User: The target is large ribosomal subunit protein bL27 from unclassified Candidatus Dependentiae.

Target sequence: MATSKSGGSTSNGRDSIGKRLGCKRFDNQFVNCGEILVRQRGTKVNPGNNVKRGKDDTLFAIKPGFVKYYSGFKGRKFVKILEKLEA

Starting nanobody, numbered sequentially along the chain: QVQLVETGGGLVQAGGSLRLSCVASGGTSSIYLYGWFRQAPGKERDFVAGIFVEGGPTYYQDSVKGRFTISRDNAKNTVYLQMNSLKPEDTAVYYCKAYLRTSDYIYGSKTVWGRGTLVTVSS

Expert: All structures and outcomes here are computed rather than measured, with each effect judged by comparing predicted interfaces.

User: The first candidate is Y59I, in the binder's CDR2, where tyrosine rests against the target's F30 and F66. What happens?

Expert: Predicted binding is improved, and Y59I enters the running best. Isoleucine keeps both contacts, while the binder's F52 now reaches the same rings and its R45 meets the target's A87. A compact, nonpolar side chain probably lets the neighbours settle closer to this aromatic patch.

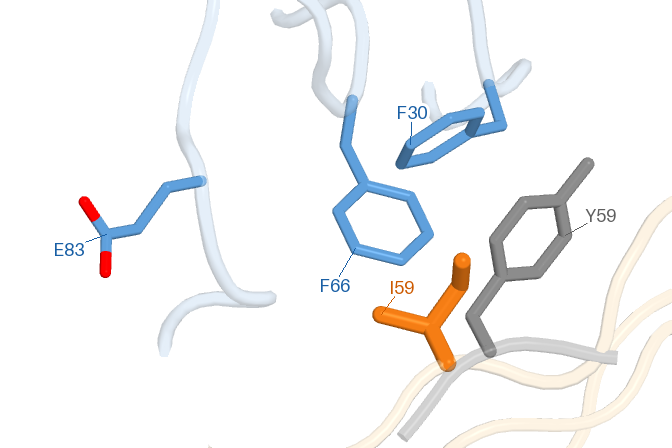
Y59I beside the target's F30 and F66, with the old side chain gray, the new one orange and target residues blue. Each close-up shows one of several predicted models, with close polar atoms joined by dashes; the text counts only contacts that most of the models share.

User: Next come Y32V and F52L together. In CDR1, Y32 touches the target's F26 and hydrogen-bonds to N28 and the D27 backbone; in CDR2, F52 lies against Q29, F30 and F66.

Expert: The pair reduces predicted binding and is dropped. V32 has no lasting contact, L52 keeps F30 and F66 but loses Q29, and the binder shifts position. Valine cannot replace tyrosine's hydrogen bonds, a plausible cost, though neither mutation can be blamed individually.

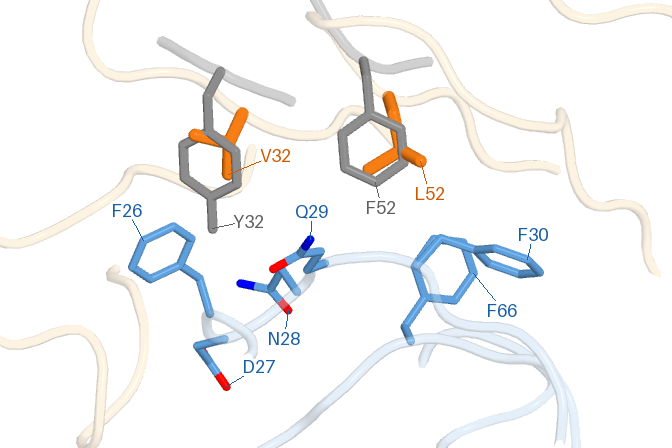
Y32V and F52L with the target's F26, D27, N28, Q29, F30 and F66.

User: What about S103V? This CDR3 serine makes no regular contact with the target.

Expert: Predicted binding is reduced, so serine stays. Valine makes no regular contact either, leaving the result unexplained by the interface. Its branched side chain might suit the loop's shape less well.

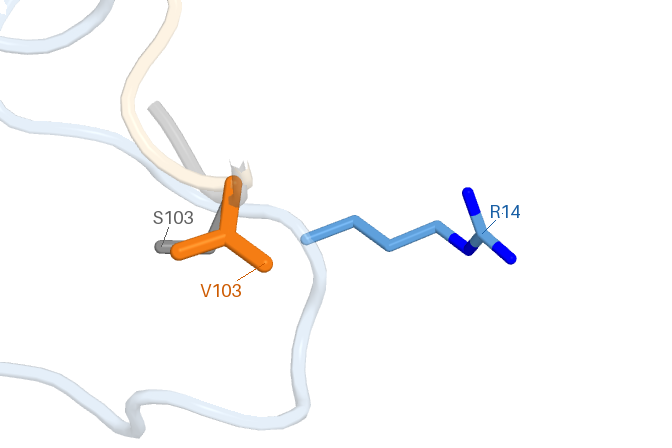
S103V with the target's R14.

User: How does F52Y fare alone? The binder's phenylalanine touches the target's Q29, F30 and F66.

Expert: It improves predicted binding and joins Y59I in the running best. The binder shifts, and Y52 contacts F26, Q29 and F30 while hydrogen-bonding to the backbone of N28 and F30. Tyrosine likely suits this strand because it keeps an aromatic face and adds a hydroxyl for the exposed backbone groups.

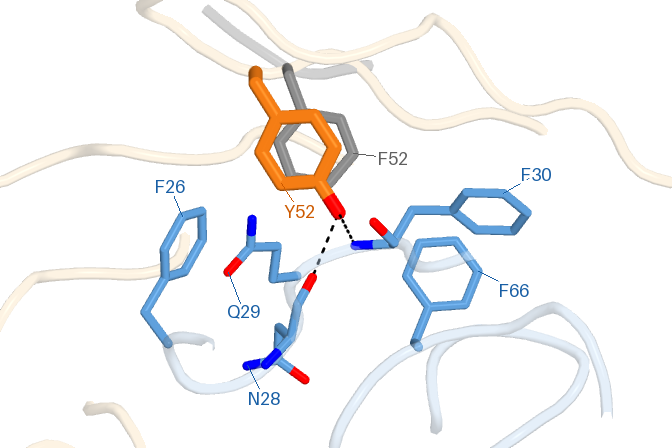
F52Y among the target's F26, N28, Q29, F30 and F66.

User: And Y105W, in CDR3? Here the tyrosine meets the target's C23, F26, D27 and Y69.

Expert: Predicted binding is essentially unchanged, and the running best keeps tyrosine. W105 holds no consistent contact, and the binder's D104 loses the target's I17. Since this costs so little, those contacts probably contribute little.

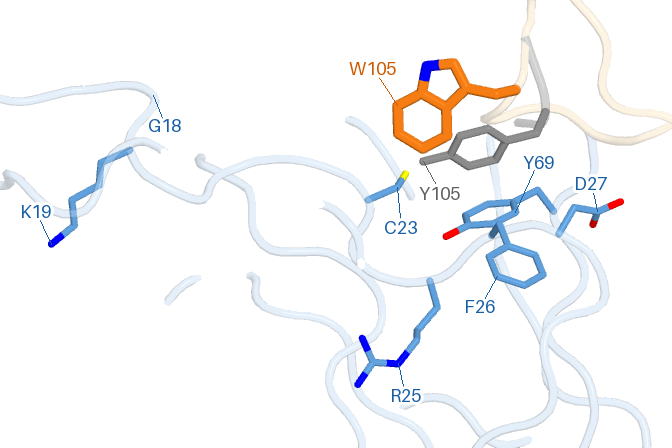
Y105W with target residues including C23, F26, D27 and Y69.

User: The next candidate combines I106P and Y107L in CDR3. I106 touches the target's I17 and Y69, and Y107 touches I17 and K77.

Expert: With both, predicted binding is improved, and both are carried forward. P106 sits against G18 and F26 and forms a backbone-to-backbone hydrogen bond with D27. L107 nestles among I17, L21, Y69 and K77. Proline may hold the loop in a useful shape while leucine fits a largely nonpolar site, but this candidate cannot divide the credit.

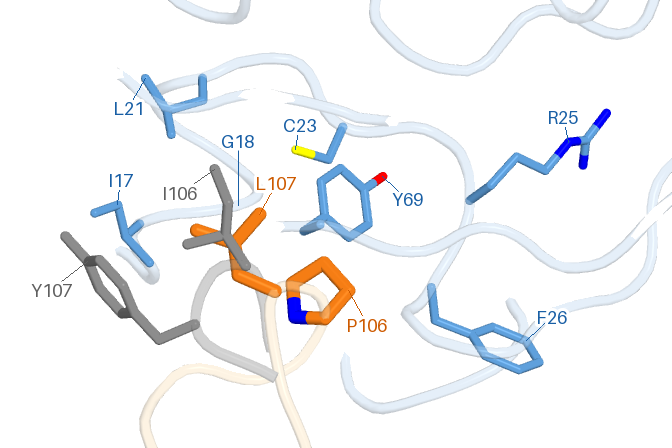
I106P and Y107L near the target's I17, G18, L21, F26 and Y69, with the old binder laid onto the new pose.

User: What does L33I do? That CDR1 leucine leans on the target's L85.

Expert: It reduces predicted binding, so leucine remains. I33 touches N28 instead of L85, and the binder's R45 and F47 lose the target's A87 and F66, respectively, although its Y99 gains a hydrogen bond to the E86 backbone. Branching nearer the backbone probably spoils the leucine-to-leucine fit.

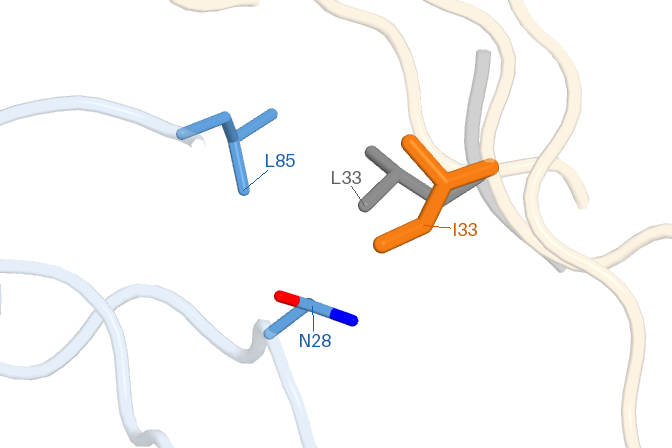
L33I with the target's N28 and L85.

User: Now K97R, in CDR3, where lysine hydrogen-bonds to the backbone of the target's E86.

Expert: There is no appreciable change in predicted binding, and K97 is retained. Arginine makes the same bond, though the binder's L33 loses the target's L85. Either long, positively charged donor appears adequate.

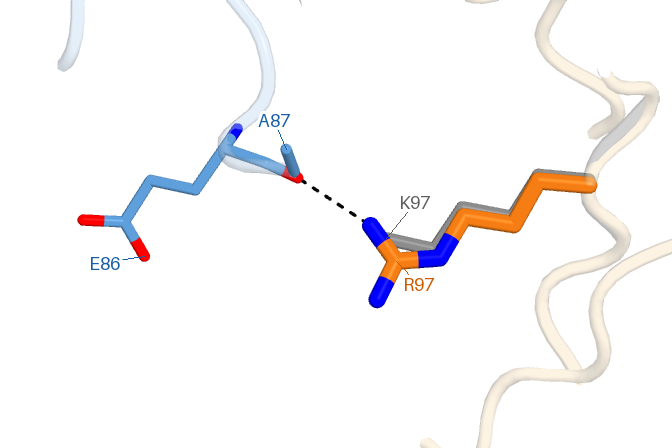
K97R beside the target's E86 and A87.

User: What about R101S with P106K, both in CDR3? R101 has no persistent target contact; P106 touches G18 and F26 and bonds to the D27 backbone.

Expert: Predicted binding is reduced, and neither mutation is kept. S101 also stays clear of the target. K106 lies along R25 and F26 and hydrogen-bonds to the C23 backbone, but the G18 contact and D27 bond disappear. Losing proline's fit could be responsible, although a contribution from R101S cannot be excluded.

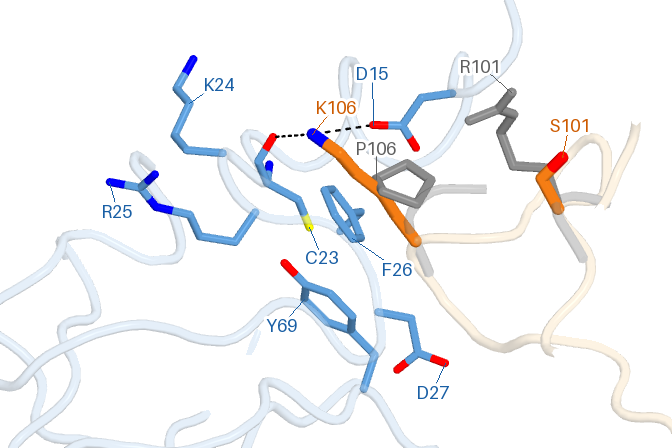
R101S and P106K with target residues including C23, R25, F26 and D27.

User: And P106L alone, replacing that same proline against the target's G18, F26 and D27?

Expert: This reduces predicted binding, so proline stays. Leucine contacts C23 and Y69 instead, and the D27 bond is gone. Nonpolar character alone is evidently insufficient; the constraint that proline's ring places on the backbone may matter.

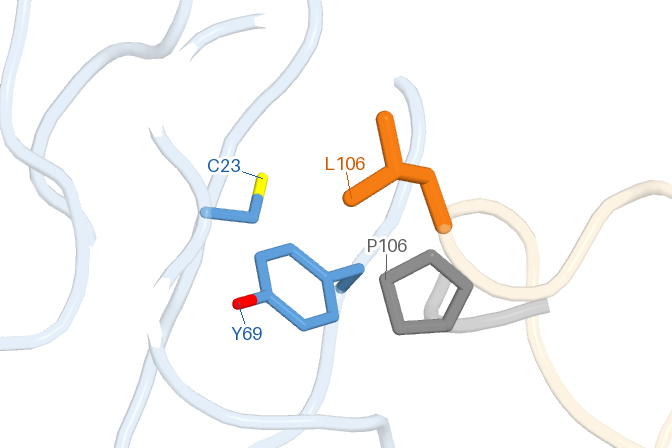
P106L with the target's C23 and Y69, the old binder laid onto the new pose.

User: Y105W comes up again on the current running best, where Y105 touches only the target's F26. What is the result?

Expert: Predicted binding is about the same, and tyrosine remains. Tryptophan keeps F26, and the binder's L107 picks up the target's C23. The larger ring seems to be accommodated without adding anything useful.

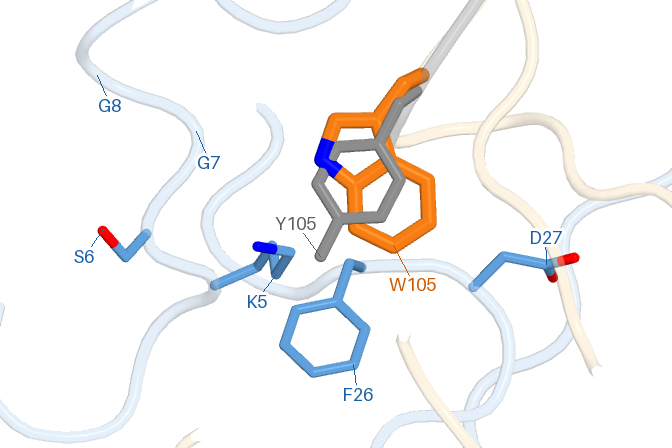
Y105W near the target's F26, D27 and K5 through G8.

User: This candidate pairs I59L with L107H. I59 contacts the target's F30 and F66, and L107 contacts I17, L21, Y69 and K77.

Expert: Together they reduce predicted binding and are discarded. L59 keeps both phenylalanines, whereas H107 touches only C23 and Y69. The binder's F47, Y52 and Y99 also lose the target's F66, F30 and L85, respectively. Polar histidine may fit poorly beside I17 and L21, but its effect is not separated from that of I59L.

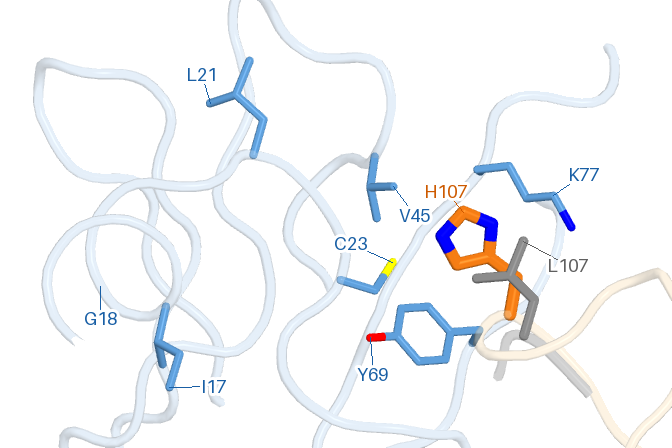
L107H with target residues including I17, L21, C23, Y69 and K77.

User: How about P106Y? The proline still has the target's G18 and F26 and the backbone bond to D27.

Expert: Predicted binding is reduced, leaving proline in place. Tyrosine preserves all those interactions and adds K19, C23 and R25, so lost contacts do not explain the result. Proline's rigidity may be worth more than the extra surface covered.

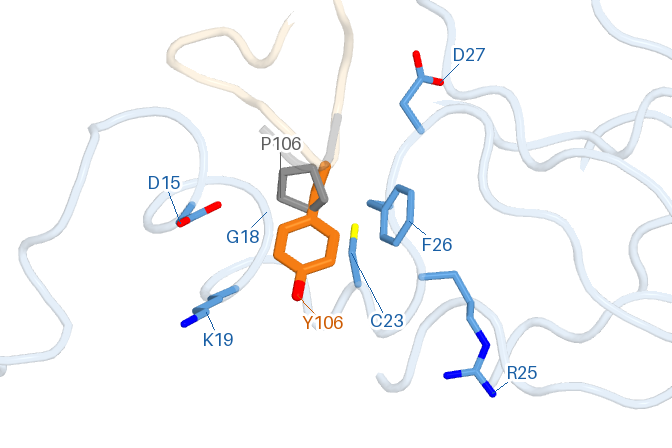
P106Y among the target's G18, K19, C23, R25, F26 and D27.

User: Then P106G, which removes the ring that sits by the target's G18, F26 and D27?

Expert: Glycine reduces predicted binding and is not adopted. It only grazes Y69, and the neighbouring binder residue Y105 loses the target's F26. A more flexible loop is the likely cause, consistent with proline outperforming leucine and tyrosine too.

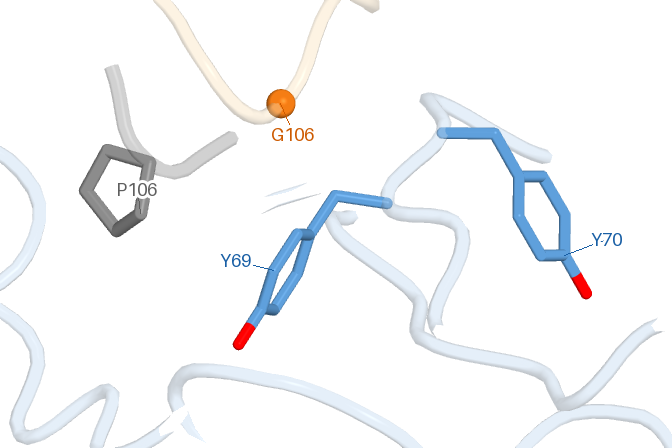
P106G with the target's Y69 and Y70, the old binder laid onto the new pose.

User: What does Y105H do to the binder position resting on the target's F26?

Expert: It leaves predicted binding effectively unchanged, so the running best stands. Histidine keeps the F26 contact. Tyrosine, tryptophan and histidine all perform similarly here, suggesting little preference for ring size.

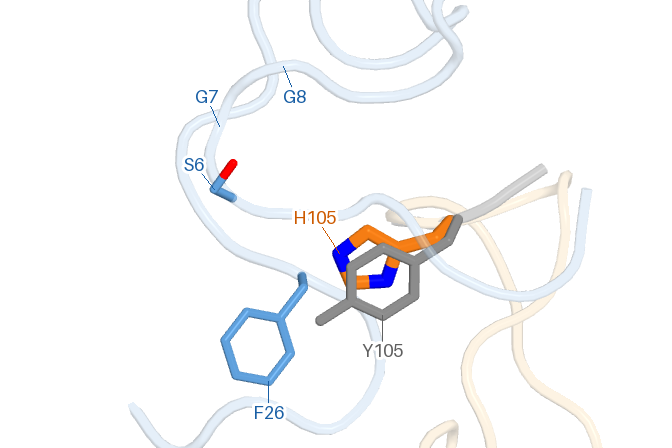
Y105H near the target's F26, S6, G7 and G8.

User: And Y99F? This CDR3 tyrosine lies against the target's N28 and L85.

Expert: Predicted binding holds level, and Y99 stays. Phenylalanine preserves both contacts, although the binder's R45 loses the target's A87. The hydroxyl appears dispensable.

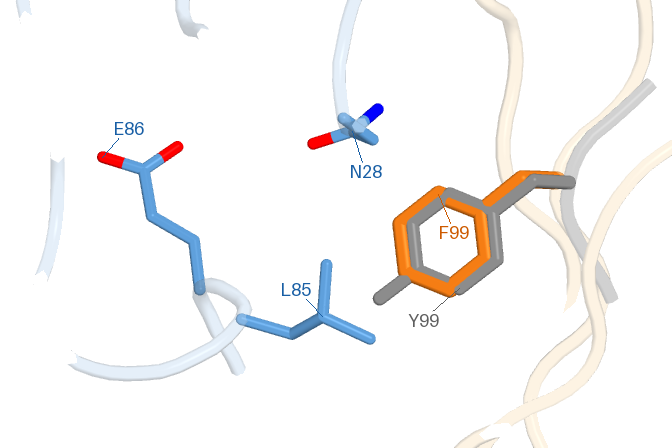
Y99F with the target's N28, L85 and E86.

User: What about Y99S with Y105V? The former tyrosine touches the target's N28 and L85, and the latter F26.

Expert: Predicted binding is greatly reduced, and both tyrosines are kept. S99 only brushes N28, V105 has no stable contact, and the binder's F47 and Y52 lose the target's F66 and F26, respectively. Removing the ring at 99 plausibly leaves a gap beside L85, particularly as position 105 lost its contacts earlier at little cost. Still, neither mutation appears alone.

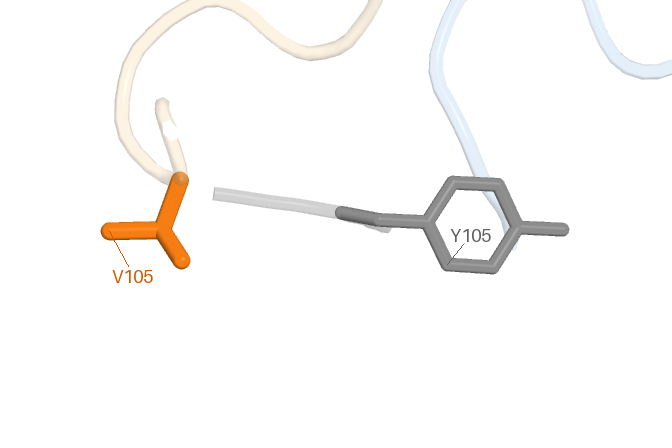
Y105V, with the old binder laid onto the new pose and no target residue close enough to be drawn.

User: Which design is best overall, and what does this target want from a binder?

Expert: The best carries F52Y, Y59I, I106P and Y107L. Its predicted binding is greatly improved over the start, and its interface is modelled with confidence.

Final sequence: QVQLVETGGGLVQAGGSLRLSCVASGGTSSIYLYGWFRQAPGKERDFVAGIYVEGGPTIYQDSVKGRFTISRDNAKNTVYLQMNSLKPEDTAVYYCKAYLRTSDYPLGSKTVWGRGTLVTVSS

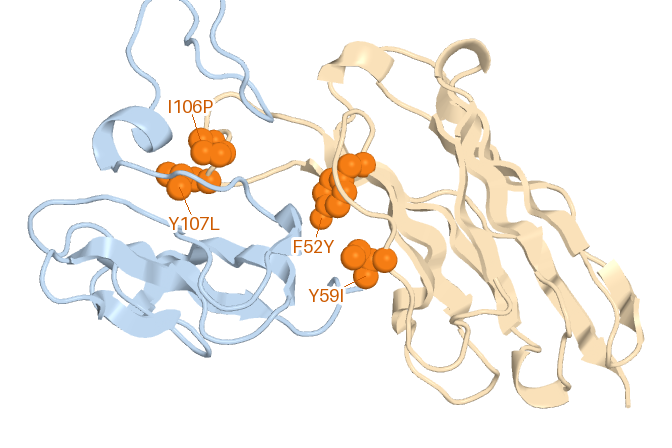
The final complex, with the target pale blue, the binder pale orange and side chains that differ from the start as orange spheres.

Along the target's F26 to F30 stretch, the predictions favor rings that also offer hydrogen bonds: the binder's Y52 and, with less direct evidence, Y32. Against the target's F30 and F66, they prefer compact isoleucine to tyrosine at binder position 59. In CDR3, they favor proline at 106, beside the target's G18, F26 and D27, together with nonpolar leucine at 107, against I17, L21 and Y69.

The target's tail, K84 to A87, is held by the binder's L33, a ring at 99 and a positively charged donor at 97. Framework residues F37, R45, F47 and W113 also contact it, and D46 forms a salt bridge with the target's K84, though none of these framework positions is varied. Binder position 105 accepts several different rings.

The predictions argue against replacing P106, even with a residue that touches more of the target, and against L33I and S103V. They also disfavor shrinking 32 and 52 together, removing the rings at 99 and 105 together, and pairing I59L with L107H.